Binding this site on a methyltransferase domain-containing protein from unclassified Candidatus Gracilibacteria means covering aromatic and aliphatic side chains while also satisfying the polar backbone and charged groups around them. The binder is a 78-residue minibinder. Every structure and binding change described here comes from computation, not from experiment.

Target sequence: MTKFFWKYNFSMNQNFLQQYLQKLKKSGIERKIPNISEENAYFIGKVLCDKNPKNILEIGTANGFSALSFHYELLKNTKNPDKIANIFTIEYAWNAHIEATEHFKNCKIKNIFPIWGDAKKILPSLADHFFDVVYIDAMKKEYLDYFLLSLSKTKKDAIFIIDDVEKFAHKMQNFYSFLHEKNIAYQLEKTDLDDSIMIIERKNITL

Starting binder sequence: DDDDFWDAFYSFLNGDRSPRSFRDLLDLLDARGDEAERRLPDGSVYRLKASDNFIFIQYTPGPDSDESSIAVLLLNDD

Here is the predicted structure of the unmutated complex.
Amino acid sequence: MTKFFWKYNFSMNQNFLQQYLQKLKKSGIERKIPNISEENAYFIGKVLCDKNPKNILEIGTANGFSALSFHYELLKNTKNPDKIANIFTIEYAWNAHIEATEHFKNCKIKNIFPIWGDAKKILPSLADHFFDVVYIDAMKKEYLDYFLLSLSKTKKDAIFIIDDVEKFAHKMQNFYSFLHEKNIAYQLEKTDLDDSIMIIERKNITL
Amino acid sequence: DDDDFWDAFYSFLNGDRSPRSFRDLLDLLDARGDEAERRLPDGSVYRLKASDNFIFIQYTPGPDSDESSIAVLLLNDD
């Protein structure tokens, strides 16, 4: 593998990416796309920087705003841009997948890997023990399925970051019941402007 | 030439997955800019993208297929 290729991956100007994200956020508000808030993107970005992951799995690409936001936060805070985390992101909706892919291309980002498909069918084919972080922000009624299917794909010290968990708790009763039944510990983080984010540490899971 | 690359890719997938063959495929991908795409007659698509320690392979079925998309990571260090 050549050093020229990794240097090409990180040639994007931070100012361009910041401006791109601002345009995408404004467009999302106008189109009523339920993107994460700036406060949640910043909070999750800080969690990611503290974790210093190599590989991140996102379930729910939507139009790509969160993946780009996470990349931007990692890029701002990295001491080693040659080793910035990869983001693998799964989207069910074709039109959203195509839009997100175009945004990643426009920003010249080489370490975001958009995947079109049903996450429940994609996850089994991914590498075992590969991901340091799993971010879930997709169909609420399937969160338990996503969580269970991704367990074997994570490293022992991985974390799960799960969005929208209090506002939509009524749509994920099976997920909460499973966590309770298996005594799986989790942390809830509330924000002033958005729903709660759940954090689960893989090391606390004994199944 | 392009056929030679895709023949090497299919041979790798179907049989010879040695560390040498993995490095050979990485070198062929590097010569193509670390990306490759092939659309098949039935409308399905293979997309390959290389990184330092893995090859990412995506298969997207054609519009008339009931198959599911597949995403595979082939690791250098296994």

In the starting model, binder strand residues Phe54, Phe56, Ala71, Leu73 and Leu75 cover a patch that includes the target's Phe88, Phe113, Ile115, Ala127 and Phe130. Binder Gln58 and Ser69 hydrogen bond to the target backbone at Pro114 and Trp116. Each design is built on the best one so far, called the template, and compared with it.

## Design 1: E35L/D52L/V72A

E35L/D52L/V72A is predicted to diminish binding. In the template, binder Glu35 and Asp52 have no steady target contact, and Val72 only grazes the target's Ser125. The variant cannot be placed reliably, so the three substitutions cannot be judged separately, and none is kept.

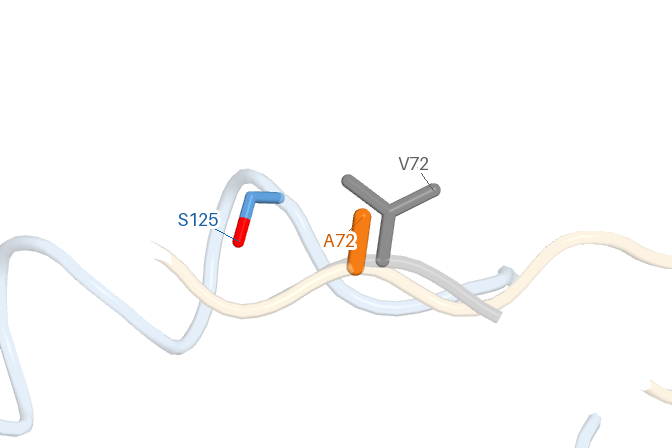
V72A near target Ser125, with the old side chain in gray, the new one in orange and target residues in blue. Here and below, any dashes link polar atoms that lie close in one sampled model; the description keeps to bonds found in a majority of the models.

## Design 2: D34F

D34F underperforms in silico. Binder Asp34 sits in a loop without lasting contact with the target, and the phenylalanine variant gives no trustworthy pose. The contacts do not explain the loss, and the template stays.

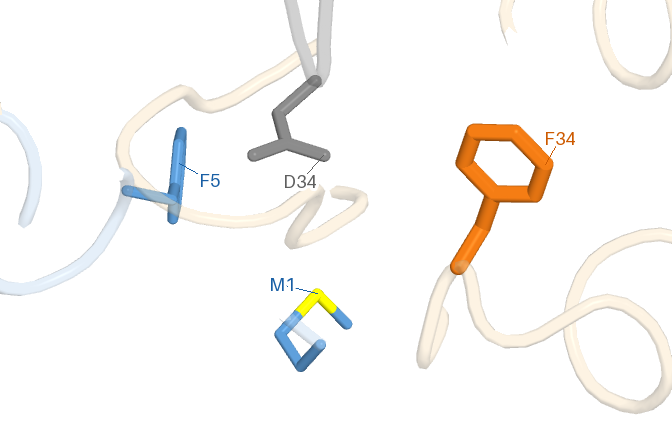
D34F laid onto the earlier design's pose, with target Met1 and Phe5.

## Design 3: S51R

S51R is predicted to boost binding. Ser51, on the binder's second strand, makes no steady contact, whereas arginine hydrogen bonds to the target's Asn86 and lies against Asn111 and Phe113. Binder Asp52 also gains a hydrogen bond to Asn86. Arginine's long chain and polar tip probably suit this border between aromatic and polar surface. This design becomes the template.

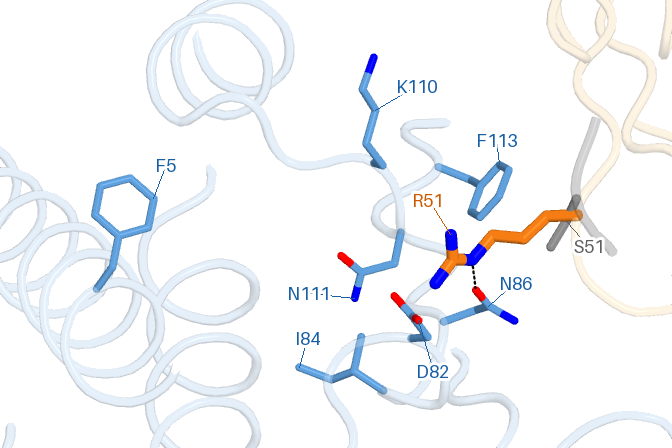
S51R among target residues including Asn86, Lys110, Asn111 and Phe113.

## Design 4: R51L/S69W/I70V

In silico, R51L/S69W/I70V underperforms by a wide margin. Leucine cannot reproduce binder Arg51's hydrogen bond to target Asn86, and tryptophan puts a bulky ring where Ser69 bonds to the target's Trp116 backbone. Binder Ile70 had only brushed target Ile122. Either of the first two changes could plausibly do harm, but no reliable pose emerges and the cause is unresolved. All three are dropped.

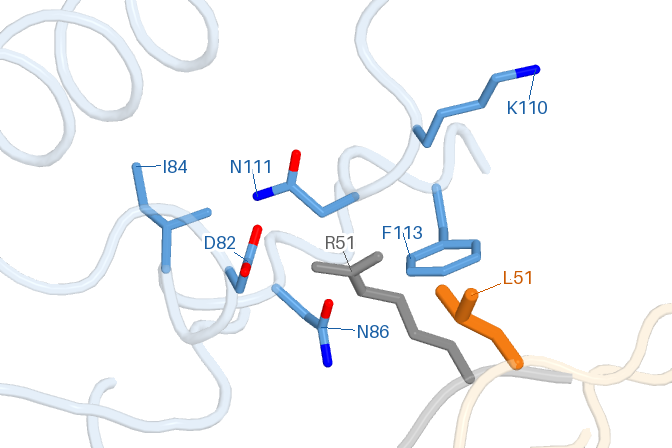
R51L with target residues including Asn86, Asn111 and Phe113.

## Design 5: A71V

A71V outperforms the template in silico. On the binder's fourth strand, Ala71 rests against target Ile115 and Ile122, and its backbone hydrogen bonds to Ser125. Valine keeps these contacts and also reaches Leu126, suggesting that its extra methyl groups fill spare hydrophobic space. Nearby, binder Gln58 gains contact with target Ile115 and a hydrogen bond to the Trp116 backbone, while binder Ser68 settles against Gly117. A71V is carried forward.

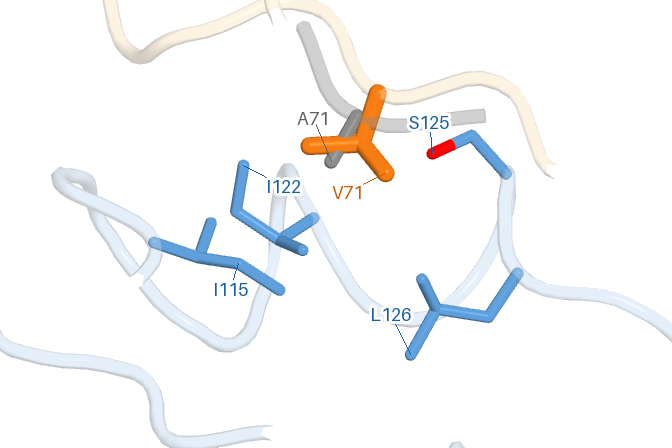
A71V with target Ile115, Ile122, Ser125 and Leu126.

## Design 6: D34F/N53D

The pair D34F/N53D is predicted to boost binding. Binder loop residue Asn53 had no steady partner, but aspartate forms a salt bridge with the target's Lys54. Position 34 still makes no lasting contact. The gain comes even though binder Lys49 and Asp52 lose their hydrogen bonds to the target's Lys110 backbone and Asn86, respectively, and binder Arg51 leaves Asn111.

The salt bridge is the likelier explanation, since D34F alone underperformed on an earlier template, but N53D is never tested by itself. Both substitutions enter the template.

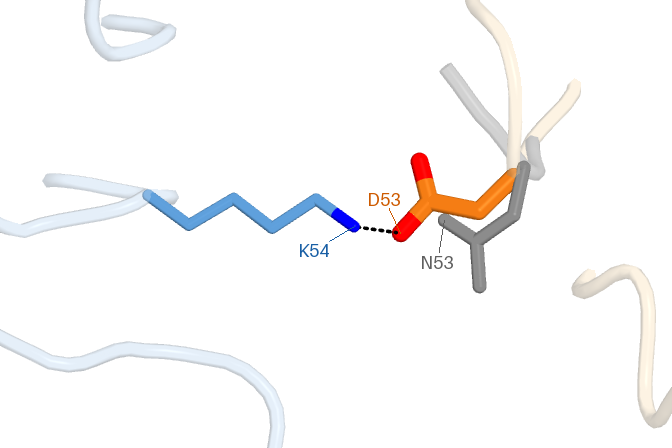
N53D beside target Lys54.

## Design 7: S65R/S69D/L73I

With S65R/S69D/L73I, the binder outperforms its template in silico. Loop residue Asp69 preserves serine's hydrogen bonds to the target's Trp116 backbone and adds packing against Ile115 and Trp116. On the fourth strand, Ile73 retains leucine's contacts with target Phe88, Ala127 and Phe130 and extends to Leu126. Binder Ser65 had lightly touched Trp116, and arginine there finds no steady partner. Closer packing at 69 or 73 may account for the gain, though this design cannot apportion it. All three are kept.

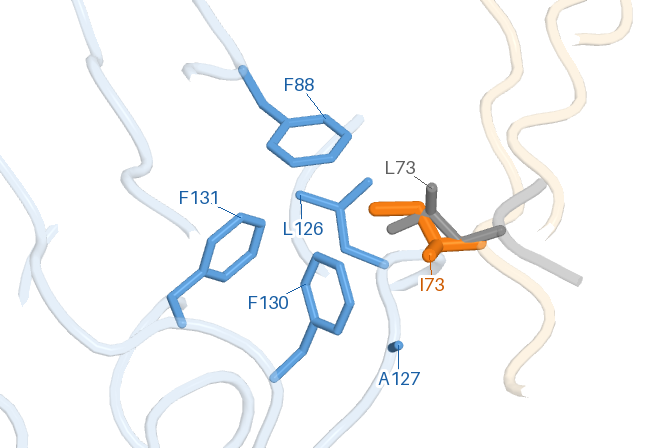
L73I with target Phe88, Leu126, Ala127, Phe130 and Phe131.

## Design 8: F34D/V71T

F34D/V71T is predicted to diminish binding sharply. Binder Thr71 keeps the contact with target Ile115 and the backbone bond to Ser125, but loses Leu126. The restored Asp34 merely skims the target's Lys3 and Phe4. Threonine is shaped like valine, with a hydroxyl replacing a methyl, so polarity in a hydrophobic niche is a plausible cause. A contribution from F34D cannot be excluded. The template is unchanged.

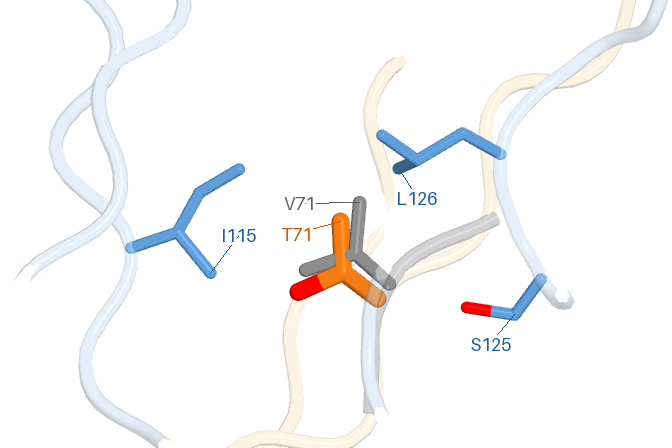
V71T with target Ile115, Ser125 and Leu126.

## Design 9: K49A

K49A leaves predicted binding about the same. Lys49, on the binder's second strand, lies against target Phe113, which alanine hardly reaches. Meanwhile binder Glu35 gains a salt bridge with target Lys110. Either the lysine contact matters little or the new charge pair offsets its loss. The template keeps Lys49.

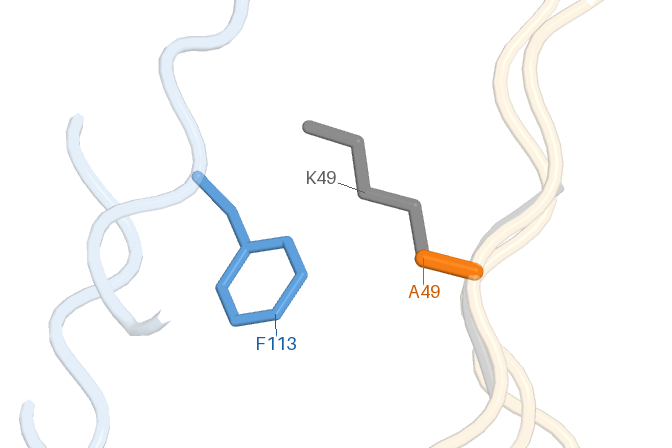
K49A beside target Phe113.

## Design 10: F56L

F56L underperforms in silico. From the binder's third strand, Phe56 spans the target's Phe88, Phe113 and Ile115, while leucine holds only Phe113. Hydrophobicity alone seems insufficient here, with the broad ring apparently needed to bridge these side chains. Phe56 stays.

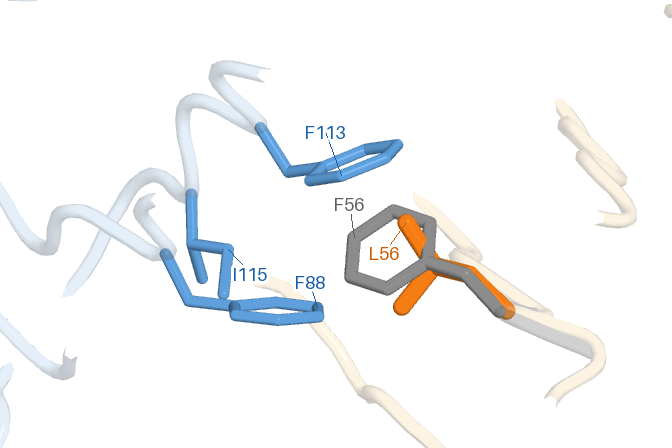
F56L with target Phe88, Phe113 and Ile115.

## Design 11: D4A/I73L/D78S

D4A/I73L/D78S performs on a par with the template in silico. Binder positions 4, in the first helix, and 78, at the chain's end, have no steady target contact before or after. Leu73 still covers target Phe88, Ala127 and Phe130 but gives up Leu126. Binder Val71 also loses Leu126, and Ser68 loses target Ile122. Position 73 thus appears to accept either isomer, which weakens the case that L73I drove the gain in design 7. Nothing is carried forward.

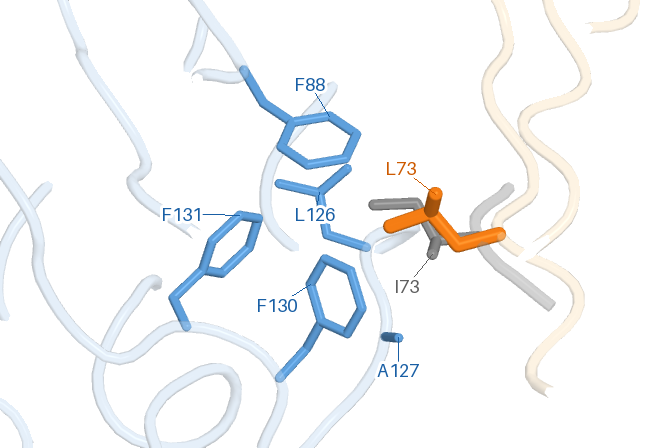
I73L with target Phe88, Leu126, Ala127, Phe130 and Phe131.

## Design 12: F56L/D78S

F56L/D78S is predicted to diminish binding. Binder Leu56 again touches target Phe113 without reaching Phe88 or Ile115, and position 78 has no stable contact as either residue. The result matches F56L alone, pointing to the missing ring as the cause. The template stands.

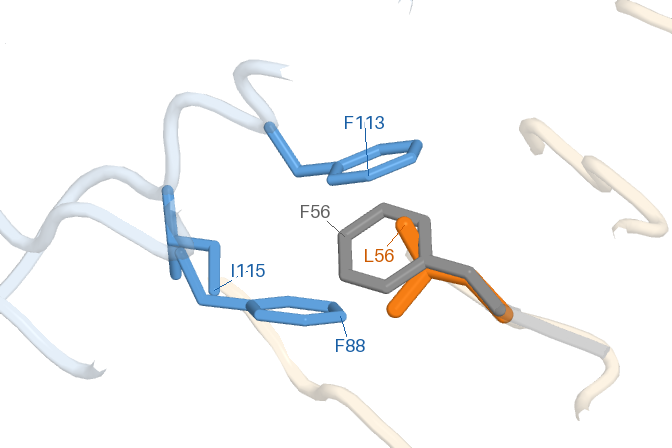
F56L with target Phe88, Phe113 and Ile115.

## Design 13: E67T

E67T underperforms heavily in silico. Binder loop residue Glu67 only brushes target Trp116 and Gly117, whereas threonine hydrogen bonds to the Asp118 backbone. However, the pose shifts. Binder Thr60 gains contact with Trp116, but Ser68 loses its own bond to the Asp118 backbone and its packing against Gly117 and Ile122. The new hydrogen bond seems to come at the expense of a better-seated loop, and Glu67 is retained.

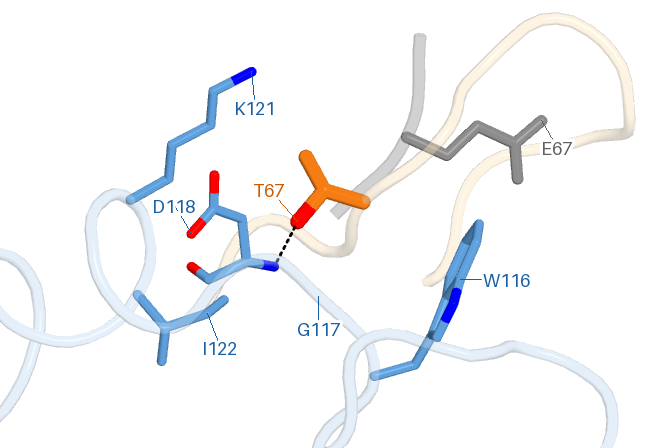
E67T with target Trp116, Gly117, Asp118, Lys121 and Ile122.

## Design 14: L75S

For L75S, the prediction is diminished binding. Leu75, on the binder's fourth strand, covers target Ala127 and Phe130, and serine keeps only Phe130. A small polar side chain probably leaves this end of the hydrophobic patch poorly covered. The substitution is discarded.

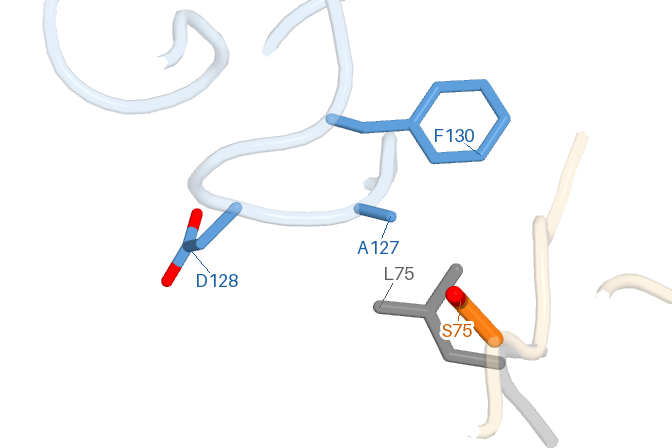
L75S with target Ala127, Asp128 and Phe130.

## Design 15: Q58F

Q58F is predicted to diminish binding severely. Gln58, on the binder's third strand, hydrogen bonds to the backbone of target Pro114. A phenylalanine side chain cannot make that bond and may crowd the site, although this remains an inference because the variant has no dependable pose. Gln58 stays.

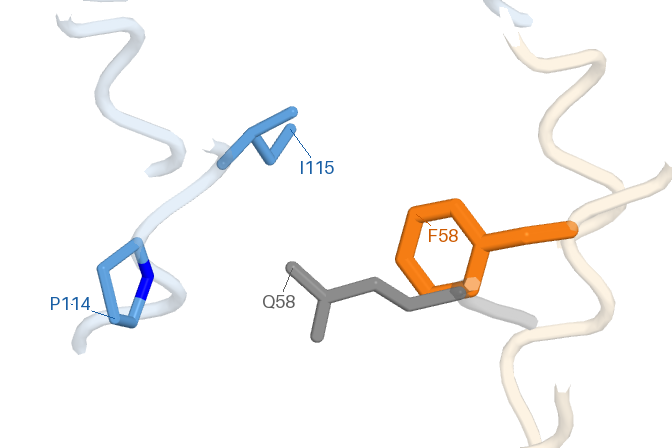
Q58F with target Pro114 and Ile115.

## The best design

Design 7 is the best overall. It carries D34F/S51R/N53D/S65R/S69D/A71V/L73I, has a confidently modelled interface, and far outperforms the starting binder in silico.

Final binder sequence: DDDDFWDAFYSFLNGDRSPRSFRDLLDLLDARGFEAERRLPDGSVYRLKARDDFIFIQYTPGPDRDESDIVVILLNDD

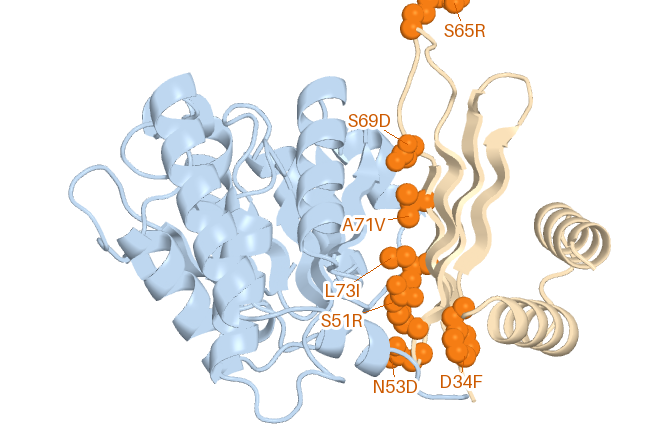
The final complex, with the target in pale blue, the binder in pale orange and side chains that differ from the start as orange spheres.

## What this target wants

The predictions favor a hydrophobic strand face over the target's Phe88, Phe113, Ile115, Leu126, Ala127 and Phe130. On the binder, that means an aromatic ring at 56, valine at 71, isoleucine or leucine at 73, and leucine at 75. Binder Phe54 also lies on this patch, though it is never varied.

Around that core, they favor polar side chains with specific partners. Binder Arg51 lies along target Phe113 and, in the final model, bonds to the Lys110 backbone, while Gln58 bonds to the Pro114 backbone. Binder Asp53, paired with target Lys54, and Asp69, against Trp116, also fit, although each arrived with other substitutions.

The predictions argue against shrinking binder Phe56 to leucine, making position 75 or probably 71 polar, putting phenylalanine at 58, and unseating the loop that holds binder Ser68 against target Gly117, Asp118 and Ile122.